Reading a nanobody interface on Cas2

The surface in question lies on the CRISPR-associated endoribonuclease Cas2 of a Leptospiraceae bacterium. It runs along a helix rich in charged side chains, through a short loop and onto the neighbouring β-strands. The binder is a nanobody (VHH).

Target sequence: MKNLWIISYDISNPKRLRKVAKFLEGYGTRIQESVFKVYVNDRDIEKIKWELTKKIEEIDSIFYFRFCNSCAERIQNQNPKLFQFDKDLTFRIF

Starting nanobody: QVQLVESGGGSVQAGGSLRLSCAASGSTFSLLMMGWFRQAPGKEREGVAALYVETGGEYYANSVKGRFTVSLDNAKNTVYLQMNSLKPEDTALYYCAAIYSTGPDSDFSRLTTYWGQGTQVTVSA

Backbone model:
């Protein structure tokens, strides 16, 4: 059974920040600069937690928010940024 | 504090087998995951295999699927890695890792990772 997870991180080092973001892009969609949504089962979120352990340092912070599916449908986004649009990306180039 | 004691490393010829073990002690917090990472000289550390304690879920790197098996002895708080059909490419320093959920003193659980010192595995052609 898949659930929505919101993954929010605070990583000050630019290299680690890019590695974490690139990893999460393989699972889901960026919705804020350091916030991703992923729609995954328990095995995949366990794998995400395991893999992120080696990409962060003790001073870095990550929150994992799990939502039941009915609760997820009630999450509201005001004035969303246009991250999902950008295949040629202005300053978010690969 | 949490202590991880690794054993079972060594040298073996290609096609051989080794069994690593890692015993965890010294915590009153909940163990969430245990598993193994490895690092070859000049390469990045990579995940090898892990077990999620609550669900019994097992994770393997694609390069070791079908050859390596992770298991947990709950009574001893010990994770094992059975490595079969070893290849020279498996040569690395193998680290045990454990992720704990630290107490419920807040609304959120905090995940803390502890690392072993590593045990060398060398596979000769």

Nothing here is measured: the structures are predictions, and a computational model judges each change in binding from them. Residues are numbered sequentially along each chain, not by an antibody scheme. Every mutation is made in the nanobody, on the best design so far, called the incumbent. The first incumbent is the starting sequence, which the model cannot place on Cas2 with confidence.

Variant 1. I99L swaps an isoleucine in CDR3 for its isomer. With no dependable pose, Ile99 has no known partners. What does moving the branch point of a side chain do? Result: Predicted binding is essentially unchanged, and the starting sequence stays. The placement remains uncertain, so this conservative swap reveals little about the position.

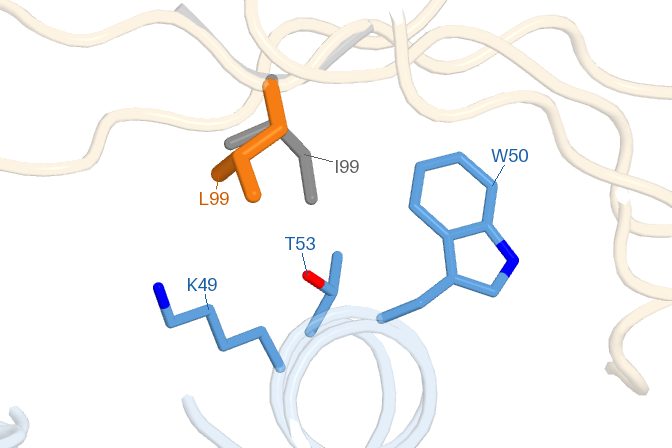
I99L near Cas2 Lys49, Trp50 and Thr53, with the old side chain gray, the new one orange and target residues blue. Only one of the repeated predictions is pictured each time, with dashes for its possible hydrogen bonds; the text follows the consensus of the predictions, so the two can differ.

Variant 2. L111Y puts a large aromatic side chain in CDR3, in place of a leucine whose contacts are likewise unknown. How does the design respond? Result: The mutation is predicted to impair binding and is dropped. Tyrosine may be too bulky or too polar here, but neither design has a reliable pose against which to check that idea.

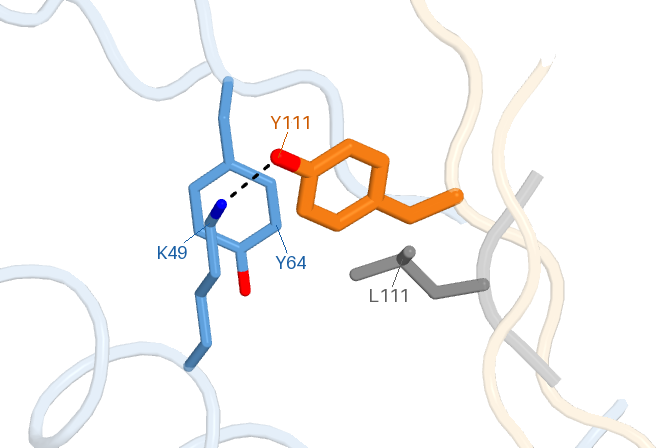
L111Y with Cas2 Lys49 and Tyr64.

Variant 3. Y52F removes the hydroxyl from Tyr52 in CDR2, another residue with no assignable contacts. What follows from keeping only the ring? Result: Y52F is predicted to improve binding and becomes the incumbent. A confident pose now appears, with Phe52 lying against Glu46 and Trp50 of the target helix. A plain ring suits the tryptophan and the carbon stem of the glutamate, whereas the hydroxyl may have been costly to bury there.

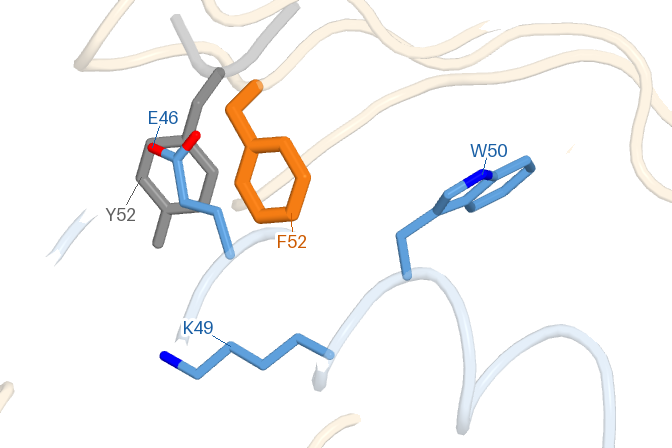
Y52F with Cas2 Glu46, Lys49 and Trp50.

Variant 4. A50M lengthens Ala50 in CDR2, whose methyl group rests on the target's Trp50. What does a longer hydrophobic side chain do here? Result: The model predicts no appreciable change in binding, and alanine stays. Met50 also contacts Trp50, but the nanobody's Met33 and Phe37 lose their hold on that ring. The methionine seems to displace existing packing, leaving no net gain.

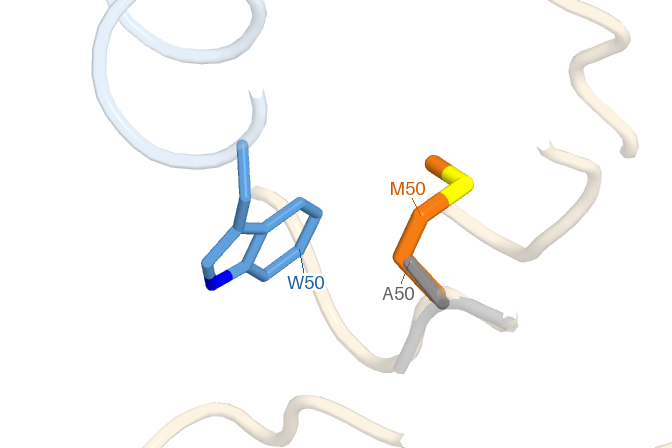
A50M with Cas2 Trp50.

Variant 5. F52P substitutes proline for the phenylalanine that lies against the target's Glu46 and Trp50. How do the two kinds of ring compare? Result: Proline is predicted to impair binding, so Phe52 remains. Pro52 touches Glu46 but no longer reaches Trp50. The rest of the nanobody adjusts: Phe37 gains contact with Thr53, Ile99 meets Trp50, and the Gly57 backbone hydrogen-bonds to Arg43. Meanwhile Met33 leaves Thr53, Asp107 stops packing against Arg66, and Tyr59 loses its hydrogen bond to Glu46. The new contacts apparently cannot repay these losses, and proline may also strain CDR2.

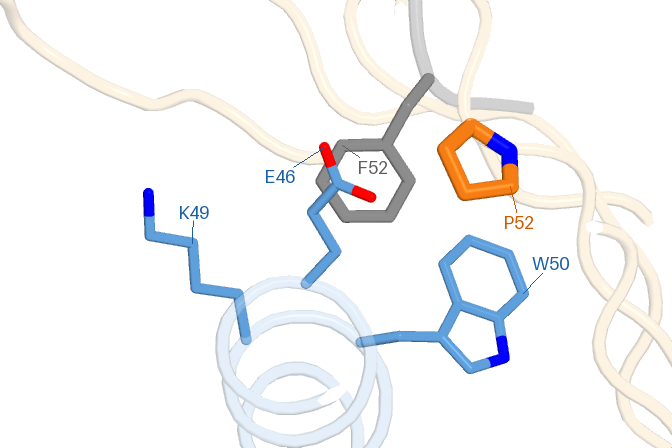
F52P with Cas2 Glu46, Lys49 and Trp50.

Variant 6. Y59L replaces Tyr59 in CDR2, which hydrogen-bonds to the target's Glu46 and packs against Glu46, Lys47 and Trp50. What happens with a purely aliphatic side chain? Result: Y59L is predicted to impair binding severely and is discarded. The model can no longer settle on a pose. Leucine remains hydrophobic but has neither the flat ring nor the hydroxyl, and either could be what is missed.

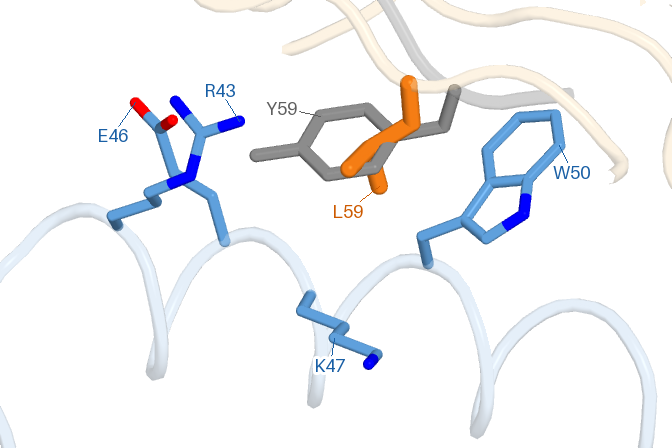
Y59L with Cas2 Arg43, Glu46, Lys47 and Trp50.

Variant 7. S109W changes Ser109 in CDR3, whose backbone hydrogen-bonds to the backbone of the target's Tyr64. Does side-chain size matter at a main-chain contact? Result: The prediction is a large impairment of binding, with no trustworthy pose, and serine is kept. Backbone pairing requires the chains to approach closely, and a tryptophan probably prevents this by crowding the strand or reshaping the loop.

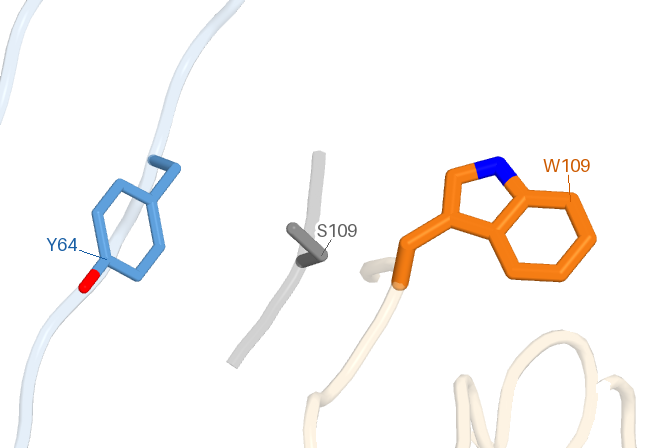
S109W with Cas2 Tyr64.

Variant 8. I99L is now made on the Y52F incumbent, where Ile99 just grazes the target's Thr53. What does the swap do in this setting? Result: This time it is predicted to impair binding, and Ile99 stays. Leu99 grazes Thr53 too, but the nanobody's Met33 loses that threonine, and Asp107 loses both its backbone hydrogen bond and its packing with Arg66. The effect looks indirect, perhaps a shift of CDR3 that mattered little before there was a defined pose to disturb.

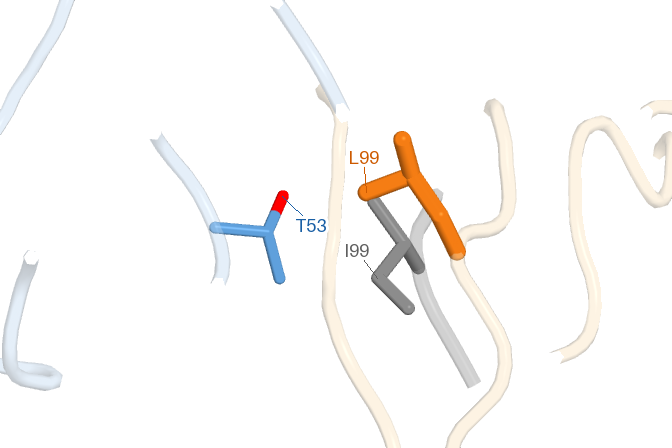
I99L on the Y52F design, with Cas2 Thr53.

Variant 9. Y59T exchanges Tyr59, with its hydrogen bond to the target's Glu46 and its packing on Glu46, Lys47 and Trp50, for a small residue that also bears a hydroxyl. How does threonine fare? Result: It is predicted to impair binding greatly, again leaving the placement uncertain, and is set aside. Neither a hydrophobic leucine nor a short alcohol substitutes for tyrosine. The position likely needs a broad ring against the helix, with a hydroxyl held far enough out to reach Glu46.

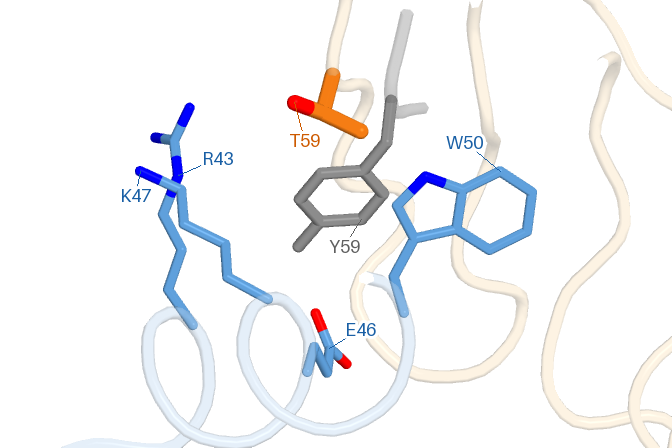
Y59T with Cas2 Arg43, Glu46, Lys47 and Trp50.

Variant 10. G57N adds an amide side chain to CDR2, where Gly57 only brushes the target's Glu46. What is the effect of filling this space? Result: The model predicts that the mutation improves binding, making Y52F/G57N the incumbent. Asn57 hydrogen-bonds to Arg43 and Glu46 and also packs against Arg43. An amide can both donate and accept hydrogen bonds, which plausibly suits a spot where opposite charges sit together.

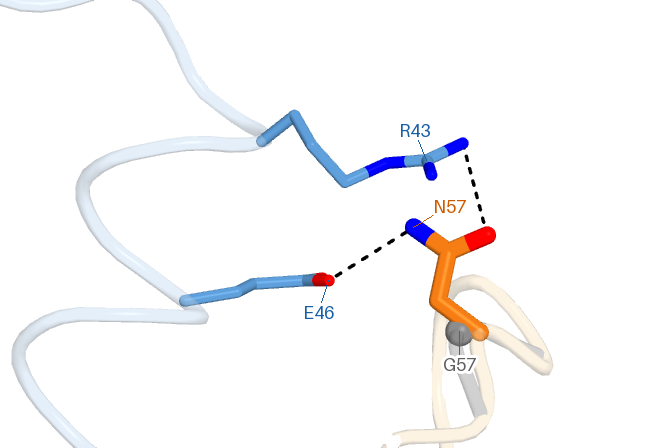
G57N with Cas2 Arg43 and Glu46.

Variant 11. D107P alters Asp107 in CDR3, which engages the target's Arg66 through a salt bridge, packing and a backbone-to-backbone hydrogen bond. What does a more rigid residue do here? Result: D107P is predicted to impair binding and is not kept. Pro107 has no lasting contact with Cas2. The nanobody's Phe108 leaves Phe65, Ser109 loses its backbone pairing with Tyr64, and Arg45 loses a salt bridge to Glu57, while Phe37 and Trp115 pick up Thr53. Lacking both a charge and a backbone NH, proline probably loosens CDR3 from the strand.

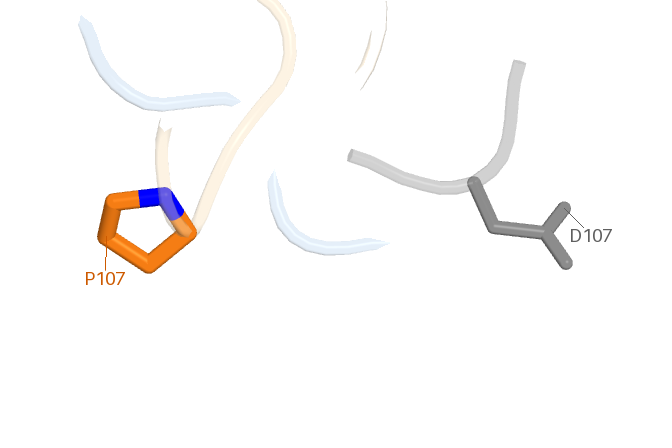
D107P, with the old binder laid onto the new pose and no target residue close enough to be drawn.

Variant 12. F108G removes the side chain of Phe108 in CDR3, which packs against the target's Phe63 and Phe65. How does trading an aromatic ring for flexibility turn out? Result: Glycine is predicted to improve binding, and Y52F/G57N/F108G takes over as incumbent. Gly108 merely skims Phe63, Tyr64 and Phe65, but the loop's contacts rearrange. The nanobody's Asp105 now packs against Trp5, forms a salt bridge with Lys49 and pairs its backbone with that of Arg66. Asp107 gives up its backbone bond and packing with Arg66, and Ile99 its packing on Thr53. Glycine seems to let CDR3 adopt a shape worth more than the lost ring.

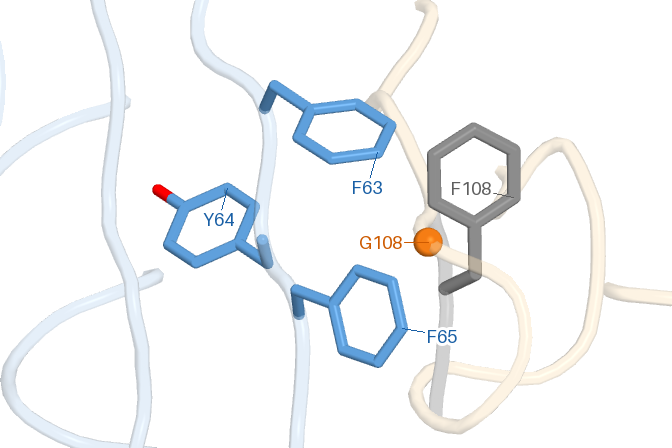
F108G with Cas2 Phe63, Tyr64 and Phe65.

Variant 13. D107N neutralizes Asp107, which now makes only glancing contact with the target's Phe63 and Phe65. What comes of changing acid to amide? Result: Binding is predicted to be much impaired, so Asp107 stays. Asn107 takes back the backbone hydrogen bond to Arg66, and the nanobody's Asp105 loses its contacts with Arg66, Lys49 and Trp5. The loop appears to slip toward its earlier arrangement. Aspartate may therefore matter through its charge or its influence on loop shape, even when it hardly touches the target.

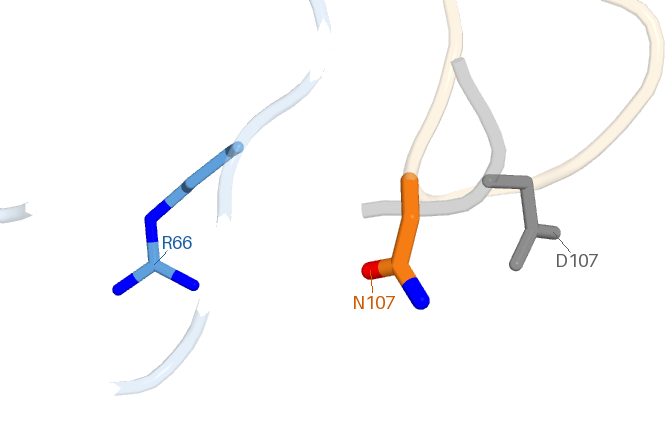
D107N with Cas2 Arg66.

Variant 14. L111T puts a smaller, polar residue in place of Leu111, which packs against the target's Lys49 and Tyr64. How does threonine compare? Result: The model predicts that it impairs binding sharply, and leucine is retained. Thr111 hydrogen-bonds to the backbone of Ile62, while the nanobody's Phe37 gains Thr53 and Phe52 gains Lys49. However, the leucine's packing is gone, Met33 leaves Thr53, and Asp105 loses Trp5 and its salt bridge to Lys49. Since tyrosine also fared worse, albeit on the starting design, a medium-sized nonpolar side chain seems to fit best between helix and strand.

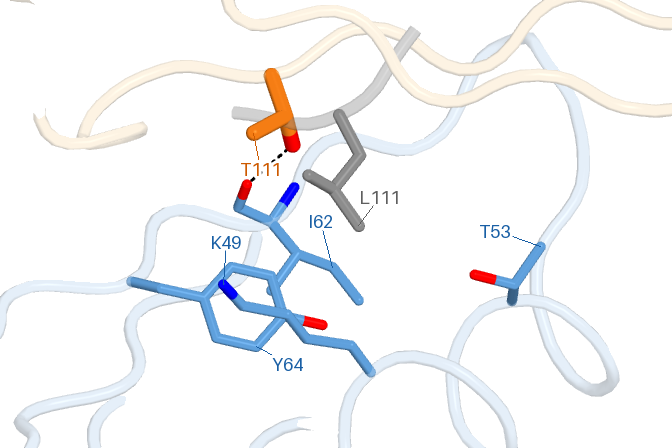
L111T with Cas2 Lys49, Thr53, Ile62 and Tyr64.

Variant 15. N57D turns the amide of Asn57 into an acid. The asparagine packs against the target's Arg43 and, in the incumbent, hydrogen-bonds to Glu46. What does a negative charge do beside this pair? Result: N57D is predicted to impair binding heavily and is dropped. No convincing pose remains. Aspartate could attract Arg43, but it cannot donate a hydrogen bond to Glu46 and would repel it, which is likely the stronger effect.

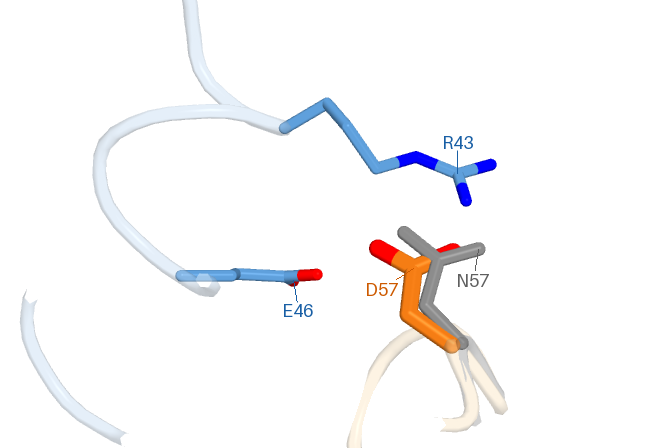
N57D, with the variant laid onto the earlier design's pose, beside Cas2 Arg43 and Glu46.

Variant 16. L32E introduces an acid in CDR1, where Leu32 lightly touches the target's Lys49. What happens when opposite charges meet here? Result: A large impairment of binding is predicted, and the incumbent stands. Glu32 does form a salt bridge with Lys49, and the nanobody's Phe37 and Phe52 gain packing on Thr53 and Lys49 respectively. These contacts do not explain the outcome. The cost of stripping water from the glutamate, or competition with Asp105 for the lysine, may contribute.

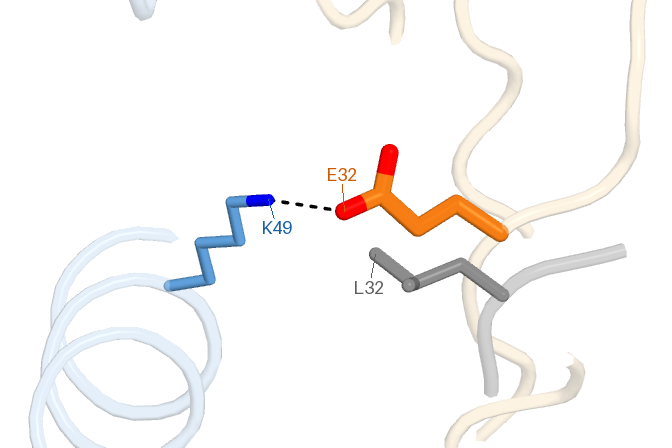
L32E with Cas2 Lys49.

The best design overall is Y52F/G57N/F108G. It has a confidently modelled interface and is predicted to bind far better than the starting nanobody.

Final sequence: QVQLVESGGGSVQAGGSLRLSCAASGSTFSLLMMGWFRQAPGKEREGVAALFVETGNEYYANSVKGRFTVSLDNAKNTVYLQMNSLKPEDTALYYCAAIYSTGPDSDGSRLTTYWGQGTQVTVSA

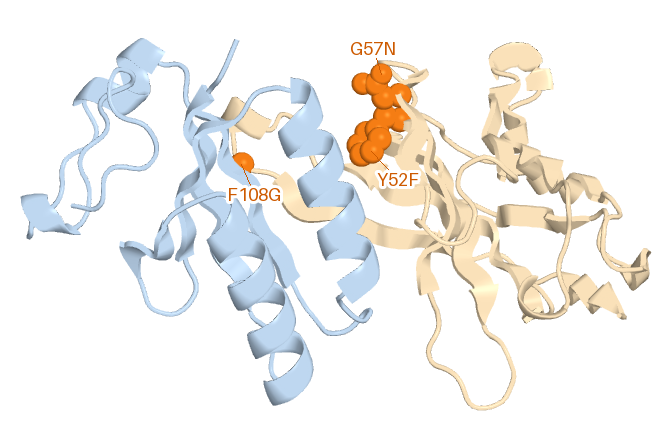
The whole final complex, with Cas2 pale blue, the nanobody pale orange and the side chains that differ from the start as orange spheres.

On the Cas2 helix, the predictions favor nonpolar packing around Trp50, supplied by the nanobody's Met33, Phe37, Ala50, Phe52 and Tyr59. Position 52 does best with a plain aromatic ring, position 59 with tyrosine, and position 50 gains nothing from methionine. The target's Glu46 calls for neutral hydrogen-bond donors, here Thr55, Asn57 and Tyr59, the last two also meeting Arg43. Framework Arg45 adds a salt bridge to the target's Glu57.

Along the strand, the predictions favor a CDR3 that pairs backbone to backbone, Asp105 with the target's Arg66 and a small Ser109 with Tyr64. Asp105 also reaches Lys49 and Trp5, Arg110 meets Ser61 and Phe63, and Leu111 provides medium-sized hydrophobic packing against Lys49 and Tyr64. Gly108, Asp107 and Ile99 seem to serve mainly by shaping the loop. The changes to avoid, by the same predictions, are an acid at 57 or 32, proline at 52 or 107, asparagine at 107, leucine at 99, bulk at 109, a polar residue at 111 and loss of the tyrosine at 59. A new hydrogen bond or salt bridge is no guarantee of better predicted binding, so each should be weighed against what happens across the rest of the interface.